# Side-chain substitutions in a minibinder against a cytochrome c domain

The target is a cytochrome c domain-containing protein from Myxococcota.

Target sequence: MPRFPLILLFSFFLGFGGCREKPWPEGPPQSQDEQLAESVWVSRCAECHGRTGRGDGPGAAALKQKPPDFSDPEWQRIEDDDAELEAVILLGGPPLGYSPEMPANPDLAKTPAVGPLLVKKIRSLERK

Starting binder sequence: QSRREYRRRRRARGYRKLIRNIYEYIKALAKEYGIDFPDYEEEFEAILDDAEEDDEEDESVEEVREEYEKFIRRLLRLYYKIIAEMEEAEEEEQ

Structure prediction before any mutation:
Amino acid sequence: MPRFPLILLFSFFLGFGGCREKPWPEGPPQSQDEQLAESVWVSRCAECHGRTGRGDGPGAAALKQKPPDFSDPEWQRIEDDDAELEAVILLGGPPLGYSPEMPANPDLAKTPAVGPLLVKKIRSLERK
Amino acid sequence: QSRREYRRRRRARGYRKLIRNIYEYIKALAKEYGIDFPDYEEEFEAILDDAEEDDEEDESVEEVREEYEKFIRRLLRLYYKIIAEMEEAEEEEQ
Repeated sequence: MPRFPLILLFSFFLGFGGCREKPWPEGPPQSQDEQLAESVWVSRCAECHGRTGRGDGPGAAALKQKPPDFSDPEWQRIEDDDAELEAVILLGGPPLGYSPEMPANPDLAKTPAVGPLLVKKIRSLERK
Repeated sequence: QSRREYRRRRRARGYRKLIRNIYEYIKALAKEYGIDFPDYEEEFEAILDDAEEDDEEDESVEEVREEYEKFIRRLLRLYYKIIAEMEEAEEEEQ
């Protein structure tokens, strides 16, 4: 009877189990909230901001004011208040002194984790 | 350096005006949807009182920014509560 050590199988599992994918947005979405955040980004935000956040979405040309370029490290350094970005996403531009063409997203209040996740997405778009 | 530091502190005090703008927006929204605002007004007033209390301190720009973020997050939490109450009221009417 061949005797194969279970240690080899267990070591192989440990190798795979120790290499977890990064959480969204660096990796794919894994939770329901992350899936919602990615869906909102792709289907709603990217229309104006572009999928990579460069302000080059297909709807951007119709705007009077160009959307910010989130990939720009200078923009990221100047606009460094995550709570303010979350407020802009939920309440729209005008209450925080931004463009009225940035709409409110009051429906995201029903999924309160999504606003913060969209801020993480914006931060991840900084050009390296 | 003292002139630049003075101008930074004046700009940082402008955050309290933005907190008021957010508060008035949320208050107007609650009124538009017929939400009973007196239940939330005490919490809003507490947020504003905390912001005005910090106005008297000689704080760094970084400290004022941290307080600004704290008050924005408090206002957002209250906004989330208001939206949840709108949903409950609509469901009960149906």

All structures and outcomes here are computed predictions, untested by experiment.

## The binder's first and third helices

The first mutant changes leucine 18 to lysine, asparagine 21 to glycine and isoleucine 72 to valine. In the starting binder, these residues respectively touch target Leu96, graze Pro95, and meet Ala83 and Glu84. The mutant is predicted to bind better and becomes the parent. Lys18 retains target Leu96 while adding a salt bridge to Glu84 and a hydrogen bond to Tyr98. Gly21 still grazes the proline, and Val72 keeps only target Ala83. The lysine's polar bonds plausibly help, although no substitution is isolated.

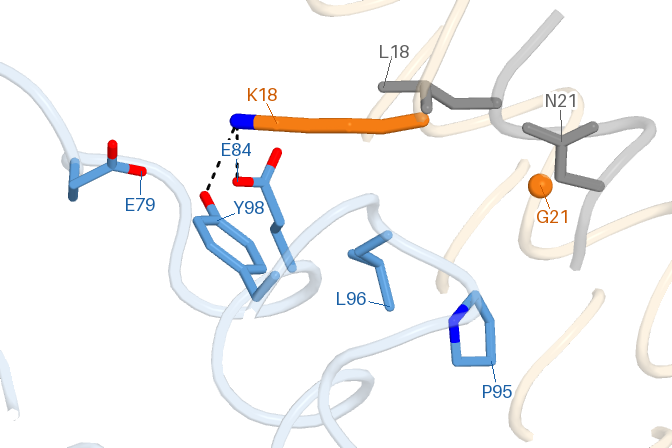
Leucine 18 to lysine and asparagine 21 to glycine near target Glu84, Pro95, Leu96 and Tyr98, with old side chains gray, new ones orange and target residues blue. In every panel, a dashed line is a polar contact in that particular model; the text counts only contacts that most of the models share.

Arginine 65 to histidine, valine 72 to methionine and tyrosine 80 to leucine follow. The arginine pairs with target Asp80, the valine touches Ala83, and the tyrosine hydrogen-bonds to Glu86 amid Leu90, Ala109 and Pro112. Predicted affinity falls sharply. His65 bonds to target Asp81, Met72 reaches Ala87, and Leu80 keeps only Ala109. Binder Lys18 leaves target Leu96, so the longer methionine may disturb the overall fit.

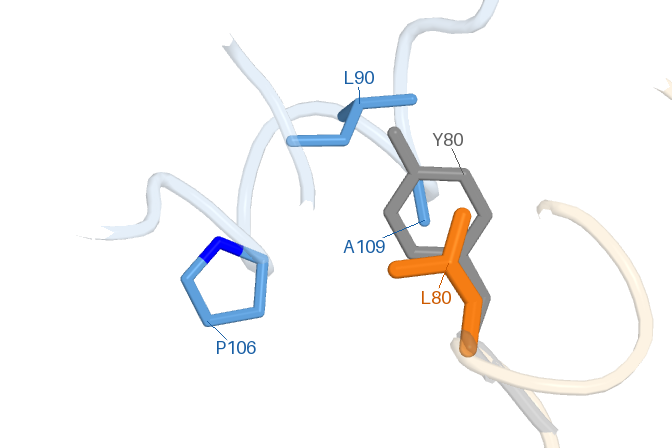
Tyrosine 80 to leucine near target Leu90 and Ala109, with the old binder laid onto the new pose.

Isoleucine 22 to alanine, at target Leu91 and Leu96, accompanies glutamate 69 to glutamine, beside target Asp81. This mutant is a poorer predicted binder. Ala22 gains a backbone hydrogen bond with target Pro95 but loses Leu91, and binder Glu87 loses its salt bridge to target Lys110. Reduced hydrophobic contact may outweigh the removal of like-charge repulsion by Gln69.

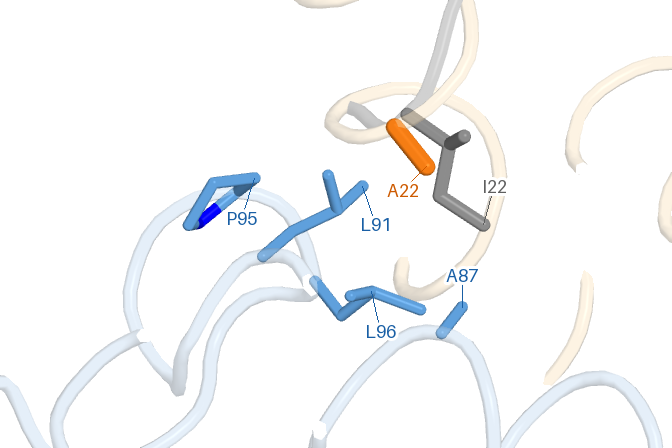
Isoleucine 22 to alanine near target Leu91, Pro95 and Leu96.

Glycine 21 to phenylalanine and arginine 73 to leucine replace residues adjoining target Pro95 and Ala83, respectively. The pair is predicted to bind much worse. Phe21 lies against the proline and Leu73 keeps the alanine, but binder Lys18 loses its bond to target Tyr98. Added bulk may displace helix 1.

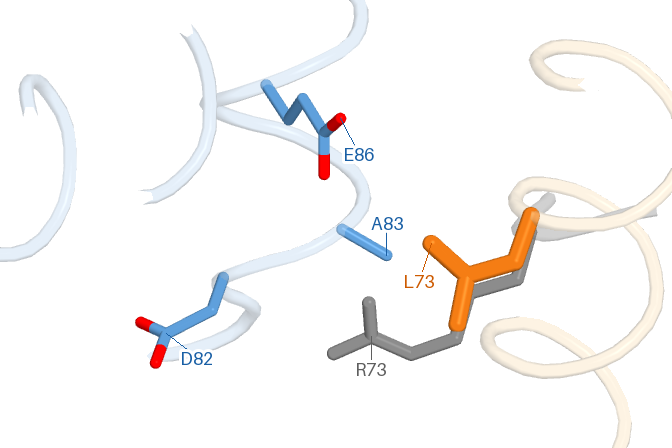
Arginine 73 to leucine near target Asp82, Ala83 and Glu86.

## The helical surface around target Ala87

Isoleucine 22 to phenylalanine comes with leucine 76 to methionine. The isoleucine contacts target Leu91 and Leu96, and the leucine rests on target Glu86 and Ala87. Predicted affinity drops steeply. Phe22 adds target Ala87 and Met76 adds Leu90 and Leu91, while binder Lys18 loses target Leu96. The extra contacts may reflect crowding more than a closer fit.

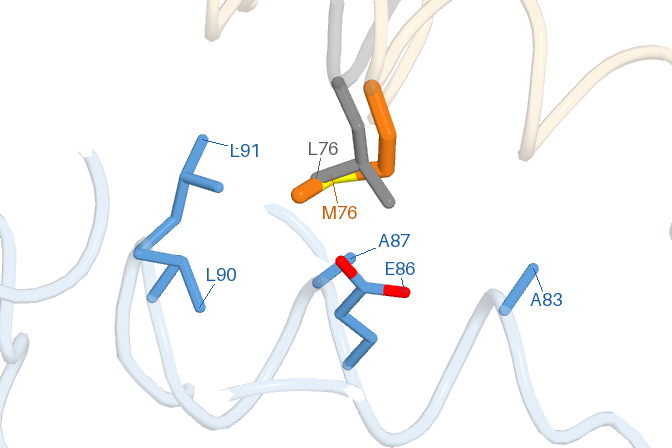
Leucine 76 to methionine near target Glu86, Ala87, Leu90 and Leu91.

Valine 72 to alanine and leucine 76 to tyrosine alter the side chains covering target Ala83, Glu86 and Ala87. The result is a far poorer predicted binder. No reliable arrangement of the complex emerges, so new contacts cannot be assigned. The tyrosine may be too large, or the alanine too small.

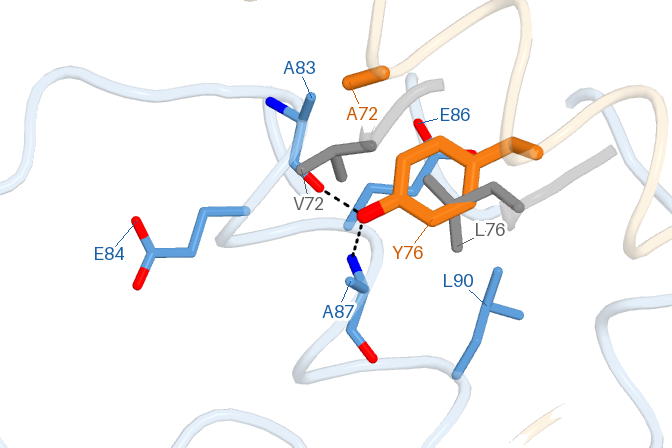
Leucine 76 to tyrosine and valine 72 to alanine near target Ala83, Glu86 and Ala87.

Arginine 65 to glycine and glutamate 87 to aspartate involve the salt bridges to target Asp80 and Lys110. Predicted affinity is about the same, and the parent stays. Gly65 has no lasting contact, Asp87 preserves its bridge, and binder Ile83 also reaches target Lys110. The arginine seems dispensable, perhaps because water competes for exposed charges.

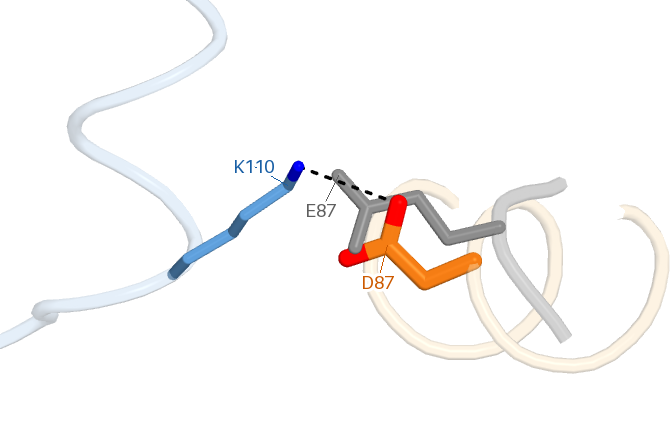
Glutamate 87 to aspartate beside target Lys110.

Valine 72 to asparagine and leucine 76 to arginine again concern the contacts with target Ala83, Glu86 and Ala87. This mutant is predicted to bind far worse. Its placement is uncertain, but burying polar groups against alanines would plausibly cost hydration without supplying replacement bonds.

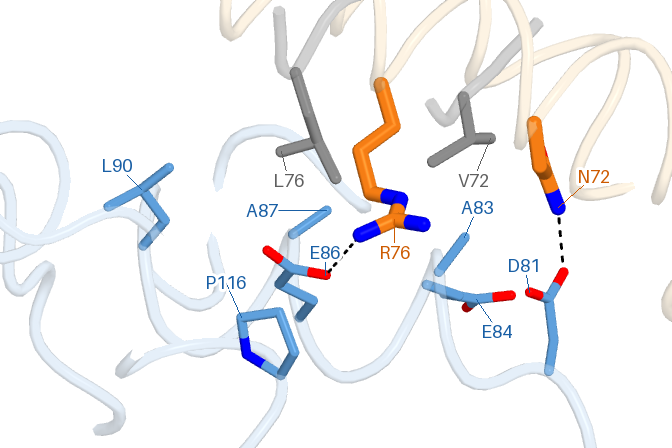
Leucine 76 to arginine and valine 72 to asparagine near target Ala83, Glu86 and Ala87.

Isoleucine 22 to arginine joins tyrosine 68 to arginine. The isoleucine meets target Leu91 and Leu96, while the tyrosine touches target Asp81 and hydrogen-bonds to Glu84. Predicted affinity falls heavily, and no dependable complex is modelled. A charge probably suits the leucine surface poorly, and the nearby acids may be unable to compensate for the missing ring.

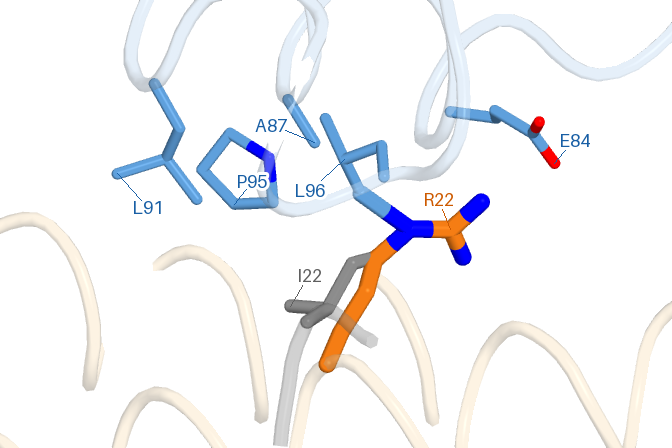
Isoleucine 22 to arginine near target Ala87, Leu91 and Leu96.

## The flanks at target Tyr98 and Ala109

Lysine 18 to arginine is paired with tyrosine 80 to phenylalanine. The lysine engages target Glu84, Leu96 and Tyr98, and the tyrosine bonds to target Glu86 beside Leu90, Ala109 and Pro112. Predicted binding hardly changes, so neither is kept. Arg18 preserves the lysine's polar bonds, though not the leucine contact. Phe80 keeps the nonpolar neighbors, and binder Arg73 now pairs with target Glu86, possibly offsetting the lost hydroxyl.

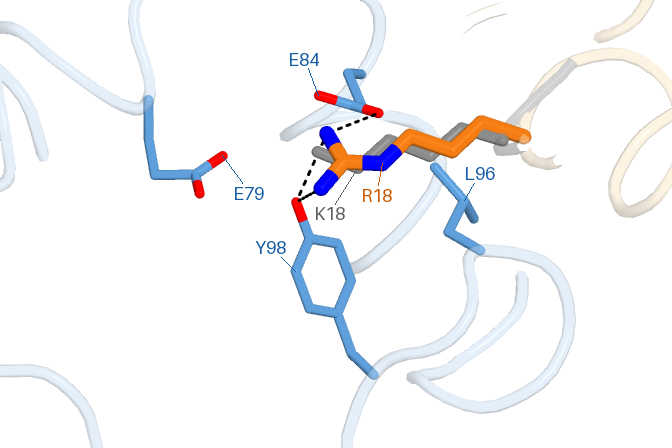
Lysine 18 to arginine near target Glu84, Leu96 and Tyr98.

Another mutant combines arginine 65 to lysine, tyrosine 80 to lysine and glutamate 87 to leucine, whose original polar partners are target Asp80, Glu86 and Lys110. It is predicted to bind about as well as the parent, which is retained. Lys65 bridges target Asp80 and Asp81, Lys80 bridges Glu86, and Leu87 touches Lys110 without a charge pair. These positions appear to accept varied chemistry.

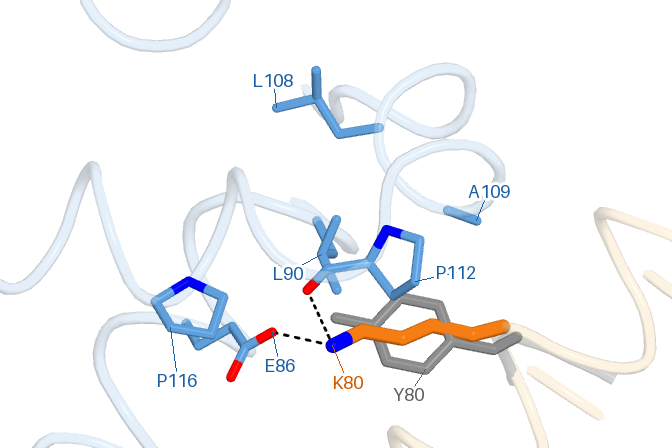
Tyrosine 80 to lysine near target Glu86, Ala109 and Pro112.

Lysine 18 to tyrosine, at target Glu84, Leu96 and Tyr98, comes with tyrosine 79 to glutamate, at target Leu90, Leu91 and Ala109. The mutant is a much poorer predicted binder, with no trustworthy placement. Losing the positive charge at one site or bringing an acid against leucines at the other could be responsible.

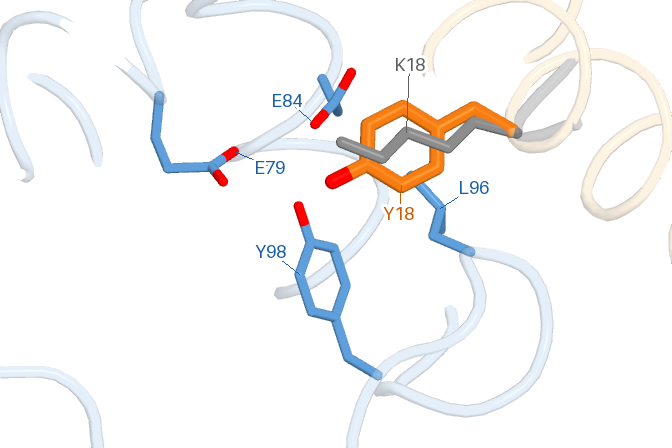
Lysine 18 to tyrosine near target Glu84 and Tyr98, with the mutant laid onto the parent's pose.

Leucine 76 to phenylalanine and tyrosine 80 to arginine replace neighbors sharing target Glu86, the former also touching Ala87 and the latter Leu90, Ala109 and Pro112. Predicted affinity declines greatly. Phe76 adds target Leu90, while Arg80 keeps only Ala109. Binder Tyr15 gains a hydrogen bond to target Asp81, but binder Lys18 and Tyr68 lose theirs, suggesting that the ring shifts the interface.

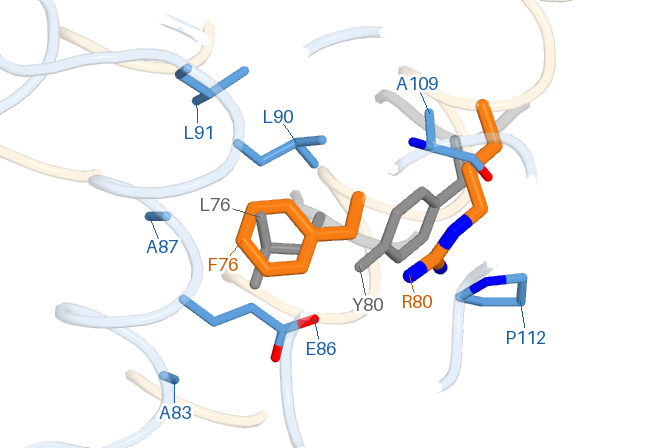
Tyrosine 80 to arginine and leucine 76 to phenylalanine near target Glu86, Ala87, Leu90 and Ala109.

Lysine 18 to leucine, glutamate 69 to glycine and tyrosine 80 to phenylalanine replace residues bonded to target Glu84 and Tyr98, adjacent to Asp81, and bonded to Glu86, respectively. The combination is predicted to bind much worse. Leu18 makes only nonpolar contact, Gly69 skims target Ala83, Phe80 loses Glu86 and Pro112, and binder Tyr68 no longer bonds to target Glu84. Since Phe80 was tolerated earlier, the lost lysine or the helix-weakening glycine is more suspect.

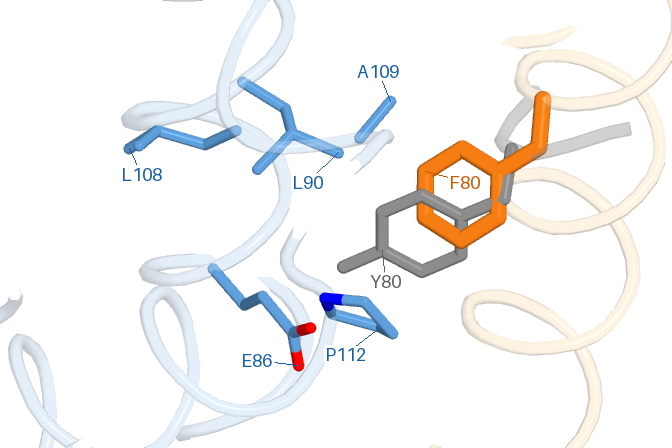
Tyrosine 80 to phenylalanine near target Glu86, Leu90, Ala109 and Pro112.

Glutamate 69 to serine is combined with tyrosine 79 to histidine. The glutamate sits close to target Asp81, and the tyrosine covers target Leu90, Leu91 and Ala109. Predicted affinity rises, making this mutant the new parent. Ser69 hydrogen-bonds to target Asp81, as binder Arg65 forms a salt bridge to it. His79 only brushes the tyrosine's partners, and binder Glu87 loses its bridge. Exchanging repulsion for a hydrogen bond is a likely benefit, though the histidine may contribute.

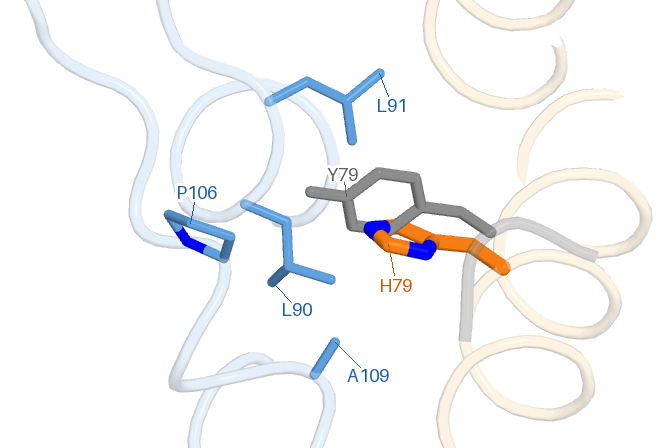
Tyrosine 79 to histidine near target Leu90, Leu91 and Ala109.

## Target Asp81, Pro95 and the rim

Tyrosine 68 to tryptophan, isoleucine 83 to alanine and glutamate 87 to glutamine come next. The tyrosine contacts target Asp81 and bonds to Glu84, the isoleucine touches target Ala109 and Lys110, and the glutamate touches that lysine. Predicted binding is far weaker. Trp68 bonds to both acids, Ala83 of the binder keeps its neighbors, and Gln87 nearly disengages. Binder Arg65 loses its bridge, but the contacts hardly explain so large a decline.

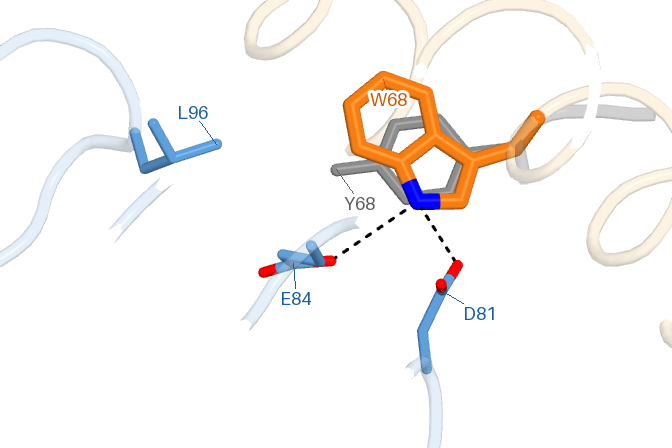
Tyrosine 68 to tryptophan near target Asp81, Glu84 and Leu96.

Glycine 21 to alanine, tyrosine 68 to phenylalanine and glutamate 87 to arginine alter sites facing target Pro95, the Asp81 and Glu84 pair, and Lys110, respectively. This is a considerably poorer predicted binder. Ala21 meets the proline, Phe68 loses target Glu84, and Arg87 brings like charges together. Binder Lys18 and Arg65 also lose bonds, so several penalties probably accumulate.

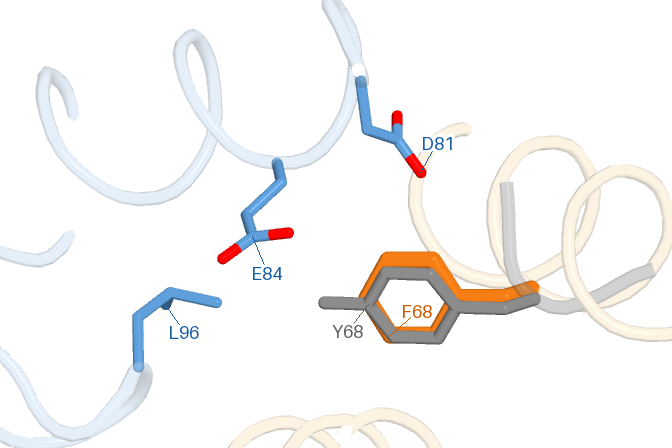
Tyrosine 68 to phenylalanine near target Asp81, Glu84 and Leu96.

Glycine 21 to valine and isoleucine 22 to leucine, by target Pro95, Leu91 and Leu96, accompany serine 69 to leucine, at the hydrogen bond to target Asp81. Predicted affinity falls. Val21 and Leu22 both touch target Pro95, the Leu91 contact disappears, and Leu69 lies against acids without bonding. Binder Lys18 trades target Glu84 and Tyr98 for the Leu96 backbone, suggesting that helix 1 is displaced.

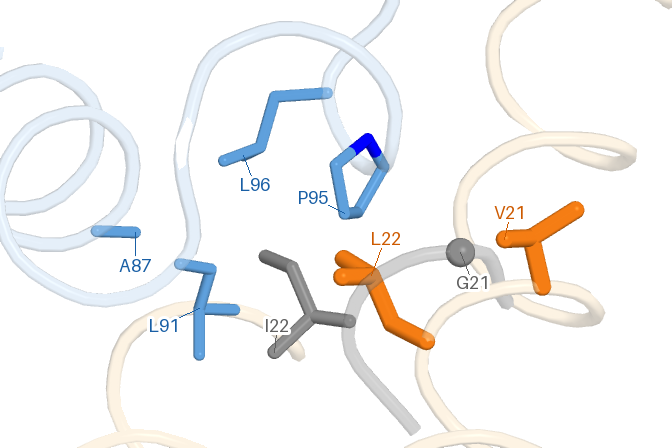
Isoleucine 22 to leucine and glycine 21 to valine near target Leu91, Pro95 and Leu96.

Valine 61 to aspartate changes a residue without stable target contact, while tyrosine 80 to arginine changes the one at target Glu86, Leu90, Ala109 and Pro112. Predicted affinity is essentially unchanged, and the parent stands. Asp61 stays clear and Arg80 keeps only target Pro112, while binder Leu76 gains target Leu90 and His79 settles against Leu91. This tolerance suggests that Phe76 caused the earlier decline with Arg80, although the parents differ.

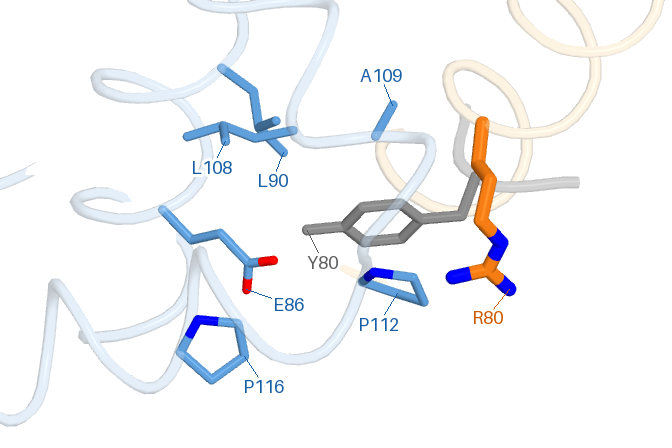
Tyrosine 80 to arginine near target Glu86, Leu90 and Pro112.

## What the target asks of a binder

The best design carries Lys18, Gly21, Ser69, Val72 and His79. It is predicted to bind far better than the start, with a confidently modelled interface.

Final binder sequence: QSRREYRRRRRARGYRKKIRGIYEYIKALAKEYGIDFPDYEEEFEAILDDAEEDDEEDESVEEVREEYSKFVRRLLRLHYKIIAEMEEAEEEEQ

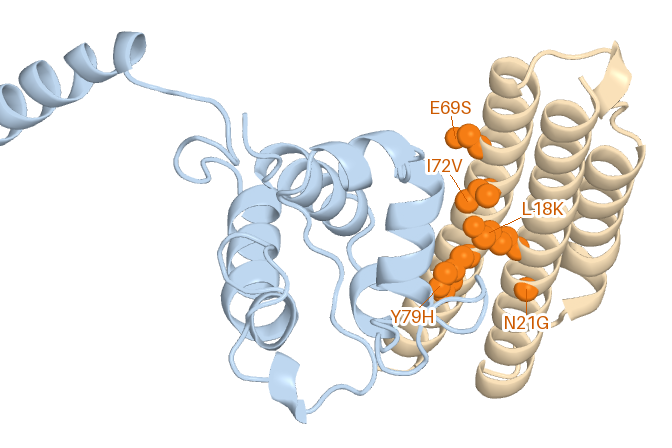
The whole final complex, with the target pale blue, the binder pale orange and side chains that differ from the start as orange spheres.

Because substitutions always come in groups, preferences for single positions remain inferences. On helix 1, the predictions favor lysine or arginine at 18 to reach target Glu84 and Tyr98, glycine at 21 beside Pro95, and isoleucine at 22 against Leu91 and Leu96. Binder Tyr25 also covers target Leu91 and Pro95, but is never varied.

On helix 3, they favor tyrosine at 68 for target Glu84, a small hydrogen-bond donor at 69 for Asp81, and moderate aliphatic side chains, Val72 and Leu76, over target Ala83 and Ala87. Histidine is accommodated at binder position 79, and positions 65, 80 and 87 allow more variety.

The predictions disfavor extra bulk at binder positions 21, 22, 72 and 76, charged groups against the central hydrophobic surface, like charges facing target Asp81 or Lys110, and loss of the polar bonds around target Glu84.